Mutations in a minibinder against a Thermococcus DUF1884 protein

The target was a DUF1884 domain-containing protein from Thermococcus, and the sequence used may be one domain of it.

Target sequence: MKNIEELKEVILKAIEELKKDDMNPDIMLAGPGFIEHARELLPSLGLKIYRIDELGYDAVIADSNYLSQIKKASRRISVEPFLEEERVWKELEKLDV

The site combined strands, short helices and loops, and the starting design was a 66-residue, three-helix minibinder.

Starting sequence: SEEIIEKVAEMLVEWLAEGSPIPMSPAERKRLQESLKESLSPEVEEILKDMSEEEIERFLEELEEQ

Backbone model:
Amino acid sequence: MKNIEELKEVILKAIEELKKDDMNPDIMLAGPGFIEHARELLPSLGLKIYRIDELGYDAVIADSNYLSQIKKASRRISVEPFLEEERVWKELEKLDV
Amino acid sequence: SEEIIEKVAEMLVEWLAEGSPIPMSPAERKRLQESLKESLSPEVEEILKDMSEEEIERFLEELEEQ
Repeated sequence: MKNIEELKEVILKAIEELKKDDMNPDIMLAGPGFIEHARELLPSLGLKIYRIDELGYDAVIADSNYLSQIKKASRRISVEPFLEEERVWKELEKLDV
Repeated sequence: SEEIIEKVAEMLVEWLAEGSPIPMSPAERKRLQESLKESLSPEVEEILKDMSEEEIERFLEELEEQ
């Protein structure tokens, strides 16, 4: 699906940016909504996935060796932009009749 | 140790709550803290097992400075 490829690019970009900052991302803290929509991508990432209900549609990719400096060692991402785009598209389709 | 894990989770709660567009209630913060403790306990234990007391003190200082 087109949105899944864009989500993969967002995830991989976050990982790449952390590596450019000399981090080695090895964990992802992910809400259930993020996991649901990113499920088929998660096994290939090589990250330990921790479900955190309070994150909802968001995830945080981080280097666990730098938890004392997590603001520098992590990136927060979300699937909400893709869900909002899909919702708008479905509303426009209703008007096409 | 459990005390260090608790402190890590507490600081992460503060950081994640700052990133939220809607303020988190005390109950939501407590639930998040418990979730983080449970999920990250093995990771924190792994980091700490090879640390000296001096390294642990530095880790805690860095955590507090965020």

The binder's first helix lay on target L55, V60, I70, K71 and S74. Its second ran past target E54, I52, Y50 and K48, and its third helix and tail met target S68 through K71. All structures and binding changes here were computational predictions, not laboratory observations. Each mutant was made from, and compared with, the best binder so far, called the working design. All mutations were in the binder.

1. S39A was predicted to be strongly advantageous. In the second helix, both serine and alanine rested against target Y50, while elsewhere binder L16 gained contact with target R76. Alanine favors helices and has no hydroxyl to satisfy, which probably suited a close fit against the aromatic ring. This mutant became the working design.

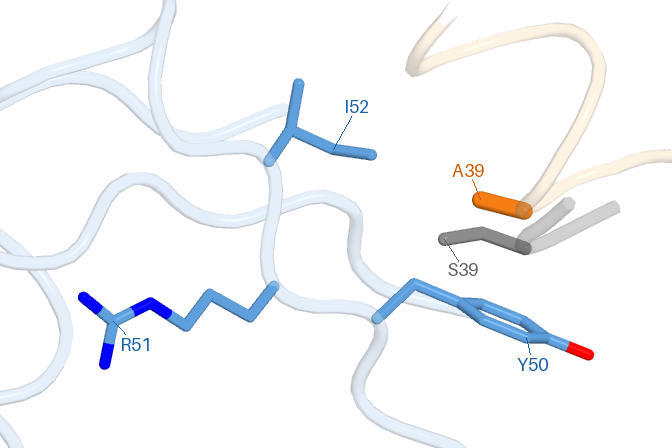
S39A beside target Y50, R51 and I52, with the old side chain gray, the new one orange and target residues blue. Throughout, dashed lines are the polar contacts of just the one model drawn; some don't hold up in repeat predictions, and the text doesn't count them.

2. E18Y with L36F ranked lower and was dropped. In the first helix, E18 had only grazed target K71, and tyrosine found no steady partner. In the second, F36 extended leucine's contact with target I52 to L29 and L55, but binder W15 lost target V60 and S74. Either the lost charge or the added bulk could have been responsible.

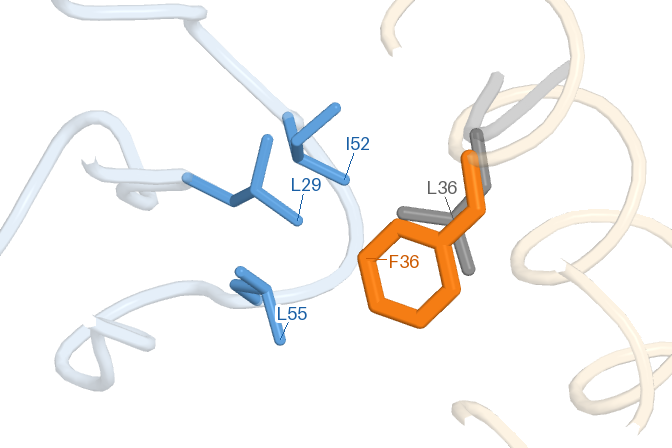
L36F with target L29, I52 and L55.

3. A39L was a far poorer predicted binder and was discarded. Leucine still touched target Y50, but binder R31 and S35 lost their hold on target E54, and binder L16 left target R76. The larger side chain probably wedged the second helix out of place.

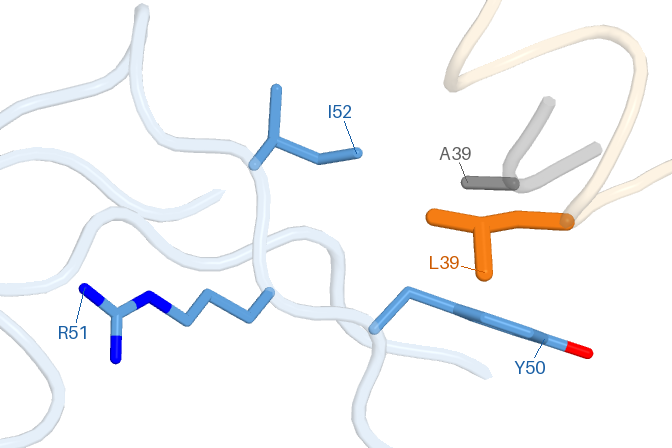
A39L with target Y50, R51 and I52.

4. E62L was predicted to be harmful, so E62 stayed. This third-helix glutamate had hydrogen-bonded to target S68. Leucine lay against target S68 and Q69 but could not form that bond, and the backbone hydrogen bond from binder L63 to target S68 also disappeared. This polar loop seemed to want a polar partner.

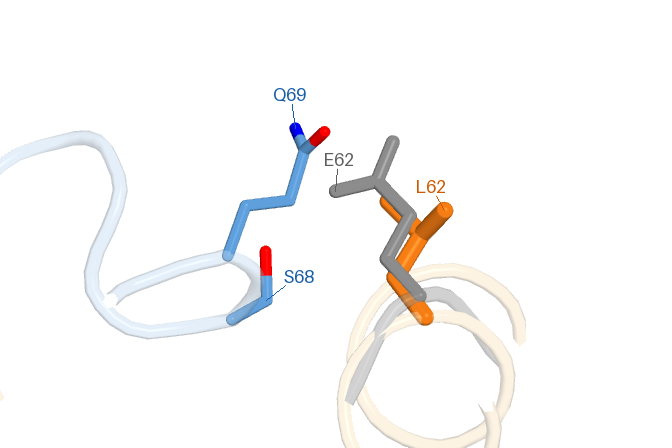
E62L with target S68 and Q69.

5. Q66E ranked below the working design and was not kept. The terminal glutamine had touched target Q69 and K71 and hydrogen-bonded to the K71 backbone. Glutamate kept the contacts without the bond, and the backbone bond between binder L63 and target S68 was lost too. The amide, which both donates and accepts hydrogen bonds, may have mattered more than a charge near lysine.

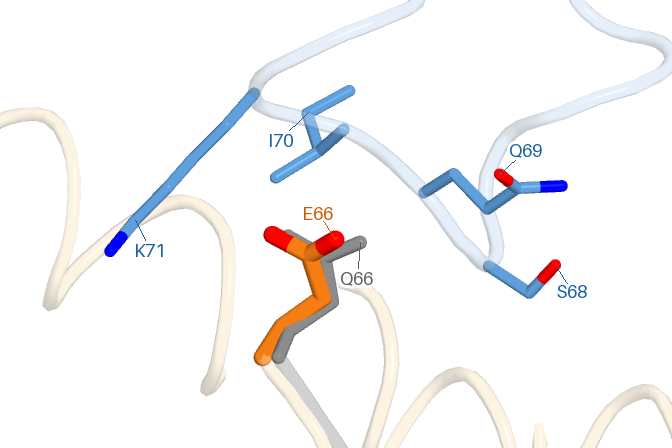
Q66E with target S68, Q69, I70 and K71.

6. L40R with E43G was predicted to be severely damaging and was rejected. In the second helix, L40 had covered target L29, while E43 had formed a salt bridge with target K48 and hydrogen bonds with Y50 and S64. The mutant could not be placed reliably, so its contacts were unknown. A charge at a hydrophobic contact and a helix-weakening glycine that erased polar bonds were both plausible causes.

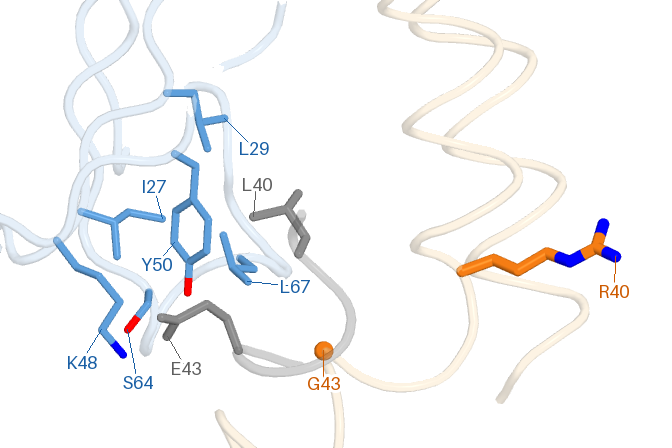
E43G and L40R laid onto the earlier design's pose, with target I27, L29, K48, Y50, S64 and L67.

7. A39F ranked much lower, and alanine remained. Phenylalanine reached target L29 as well as Y50, but the same contacts with target E54 and R76 vanished as with leucine. Together, the substitutions here suggested room for only a small side chain, preferably nonpolar.

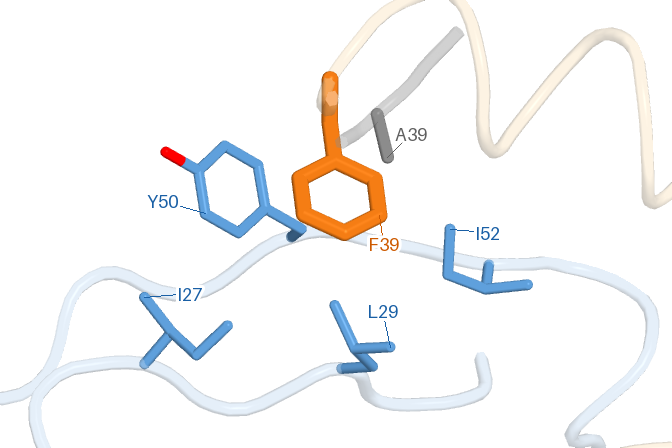
A39F with target I27, L29, Y50 and I52.

8. G19W was predicted to be tolerated, with no clear gain, and was not adopted. At the end of the first helix, glycine had hardly reached target R76, whereas tryptophan spread over target D58, R76, I77 and S78. Binder W15 lost target V60, and L16 lost its backbone hydrogen bond to target R76, perhaps offsetting the added surface.

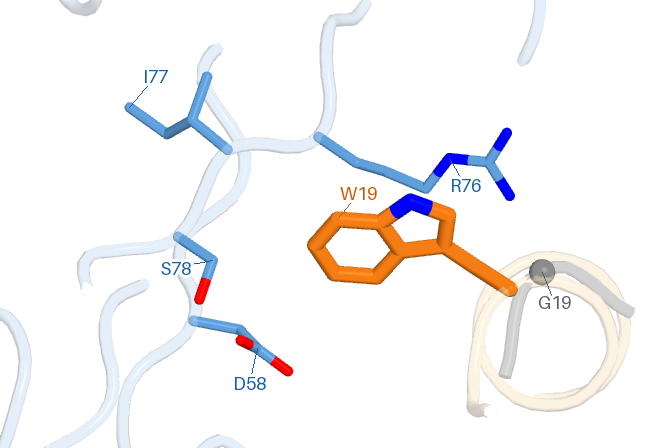
G19W with target D58, R76, I77 and S78.

9. E28F was a better predicted binder. Early in the second helix, glutamate had lacked a steady partner, while phenylalanine settled against target E54. Binder W15 also gained target I70 and R75 and a backbone hydrogen bond to R76. The benefit may have come from covering the target glutamate's carbon chain, removing a nearby negative charge, or both. The working design now carried S39A and E28F.

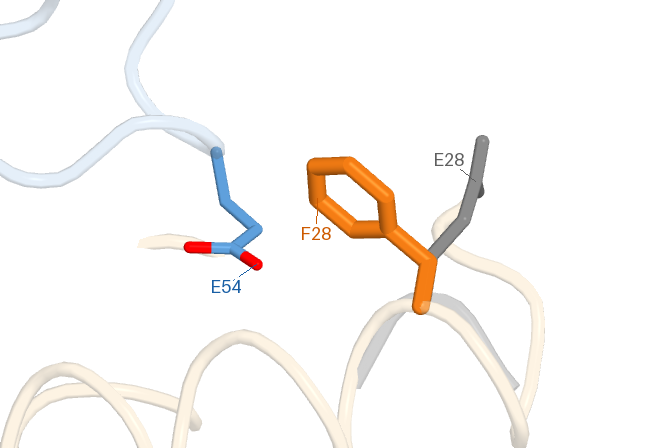
E28F with target E54.

10. Q66I was predicted to be very harmful and was set aside. In this working design, glutamine hydrogen-bonded to the backbone of target S68 and I70 and lay against Q69 and I70. Isoleucine touched only target K71. Its hydrocarbon side chain could not satisfy backbone polar groups, which probably explained the loss.

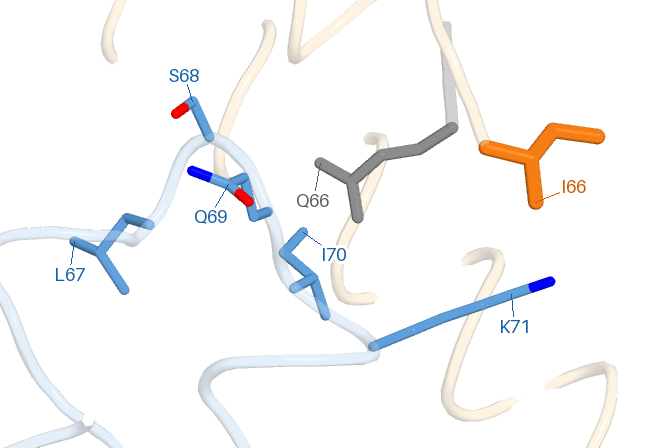
Q66I with target L67, S68, Q69, I70 and K71.

11. G19Q ranked about level with the working design, so glycine stayed. Like glycine, glutamine only brushed target R76, offering no new anchor. Binder W15 lost its contact with target I70 and its backbone bond to R76, with little apparent cost.

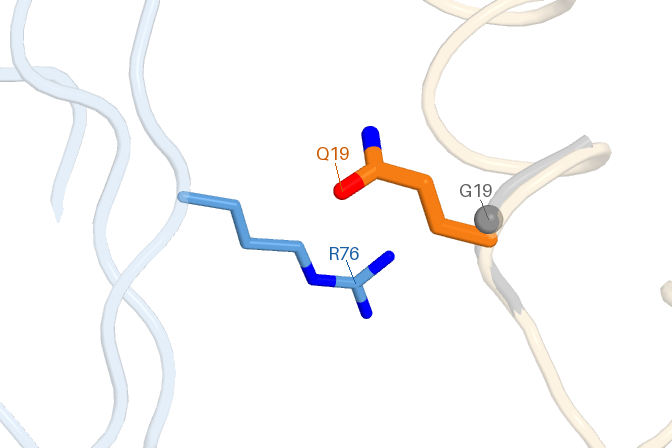
G19Q beside target R76, with the old binder laid onto the new pose.

12. E43Q was predicted to be damaging and was not retained. Glutamine preserved the hydrogen bonds to target Y50 and S64 but lost the salt bridge with K48 and the packing against I27 and Y50. Pairing with the lysine apparently outweighed any repulsion between glutamate and nearby target D26.

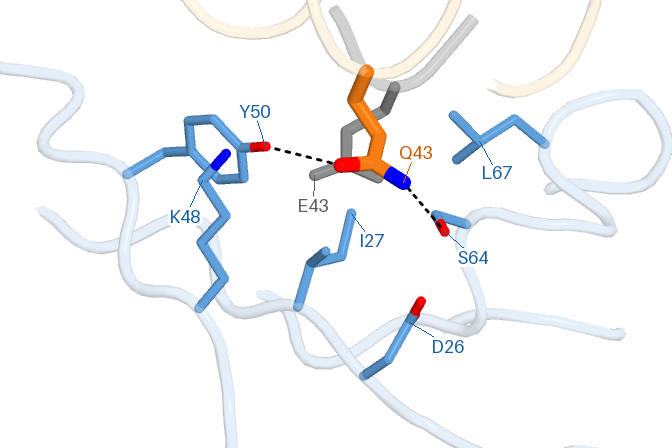
E43Q with target D26, I27, K48, Y50, S64 and L67.

13. S20A was predicted to be harmless but no improvement, and was left out. In the loop after the first helix, serine had skimmed target R76, and alanine made no lasting contact. The position seemed to contribute little.

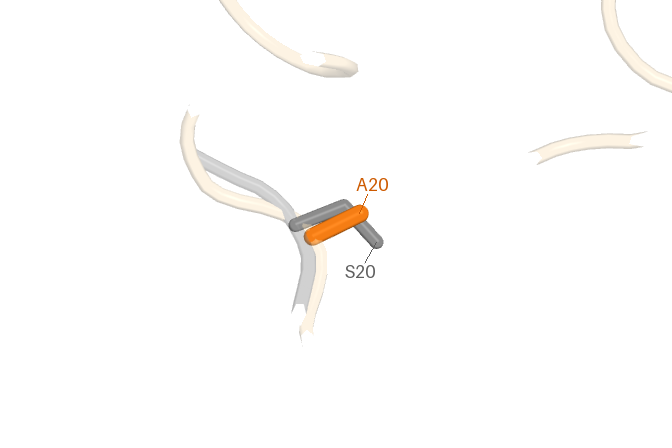
S20A, with no target residue close enough to be drawn.

14. L12M with I47V ranked higher. In the first helix, methionine kept leucine's contact with target I70 and also reached L29. In the second, I47 had rested on target N65, while the shorter valine only grazed S64 and N65. Binder S35 gained packing against target I52. Methionine's flexible reach may have suited the hydrophobic patch, but neither mutation was tested alone. Both joined the working design.

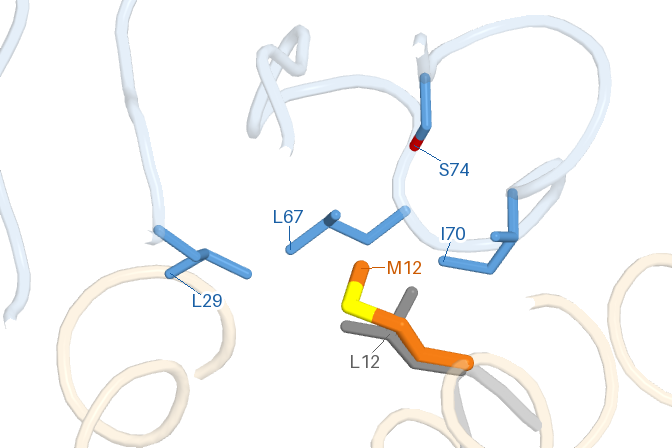
L12M with target L29, L67, I70 and S74.

15. G19Q, made on this new background, was predicted to be neutral and was not carried forward. Glutamine now packed against target R76, which glycine had scarcely touched. As with tryptophan, added contact at this edge brought no clear benefit.

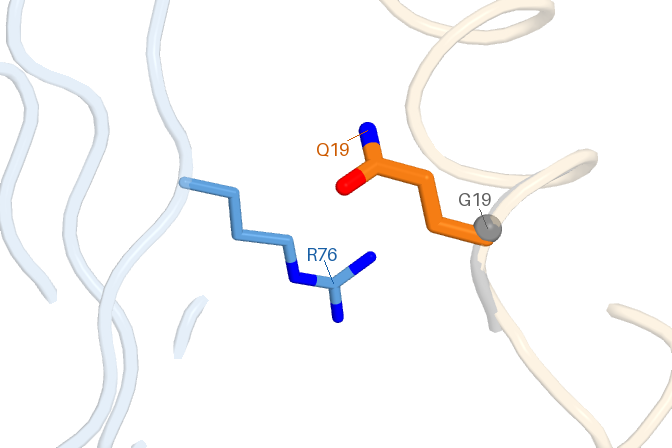
G19Q with target R76.

16. V8L was a poorer predicted binder, so valine was retained. In the first helix, leucine turned slight contacts with target L67 and I70 into fuller ones. However, binder M12 lost target L29, and W15 lost target I70 and S74. The extra bulk probably displaced these residues farther along the helix.

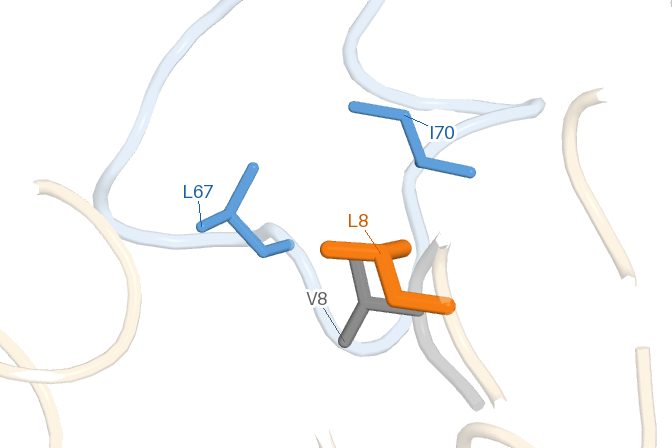
V8L with target L67 and I70.

17. L36F with Q66R ranked lower and was not taken up. F36 again added target L29 and L55 to the I52 contact. Arginine gave up glutamine's hydrogen bonds to the backbone of target S68 and I70 and merely brushed K71, which carries the same charge. That fitted the other results at position 66, although the effect of L36F was never isolated.

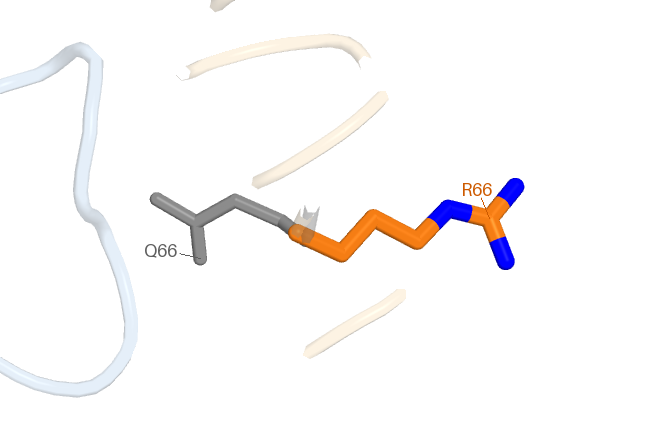
Q66R, with the old binder laid onto the new pose and no target residue close enough to be drawn.

The best design was mutant 14, carrying L12M, E28F, S39A and I47V. It ranked far above the start, and its interface was predicted with confidence.

Final sequence: SEEIIEKVAEMMVEWLAEGSPIPMSPAFRKRLQESLKEALSPEVEEVLKDMSEEEIERFLEELEEQ

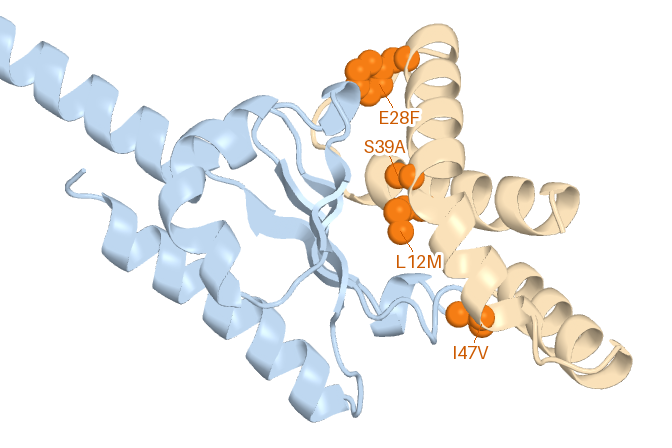
The whole final complex, with the target pale blue, the binder pale orange and side chains that differ from the start shown as orange spheres.

For this target, the predictions favored a hydrophobic center with specific polar bonds around it. In the best design, binder W15 lay across target V60, I70, K71 and S74 through R76, though it was never varied. Binder M12 and L40 covered target L29, and L36 covered I52. The clearest preferences were for a small nonpolar residue at binder position 39 against target Y50, and for phenylalanine over glutamate at 28 beside target E54. Methionine at 12 and valine at 47 were favored only as a pair.

Among polar residues, the predictions favored glutamate at binder position 43 for target K48, Y50 and S64, glutamate at 62 for target S68, and glutamine at 66 for the neighboring target backbone. Positions 19 and 20 were indifferent to the changes tried. The things to avoid were bulk at 39 or 8, loss of the charge at 43, and hydrophobic replacements at 62 or 66. Larger side chains that added contacts while dislodging existing ones repeatedly failed to improve predicted binding.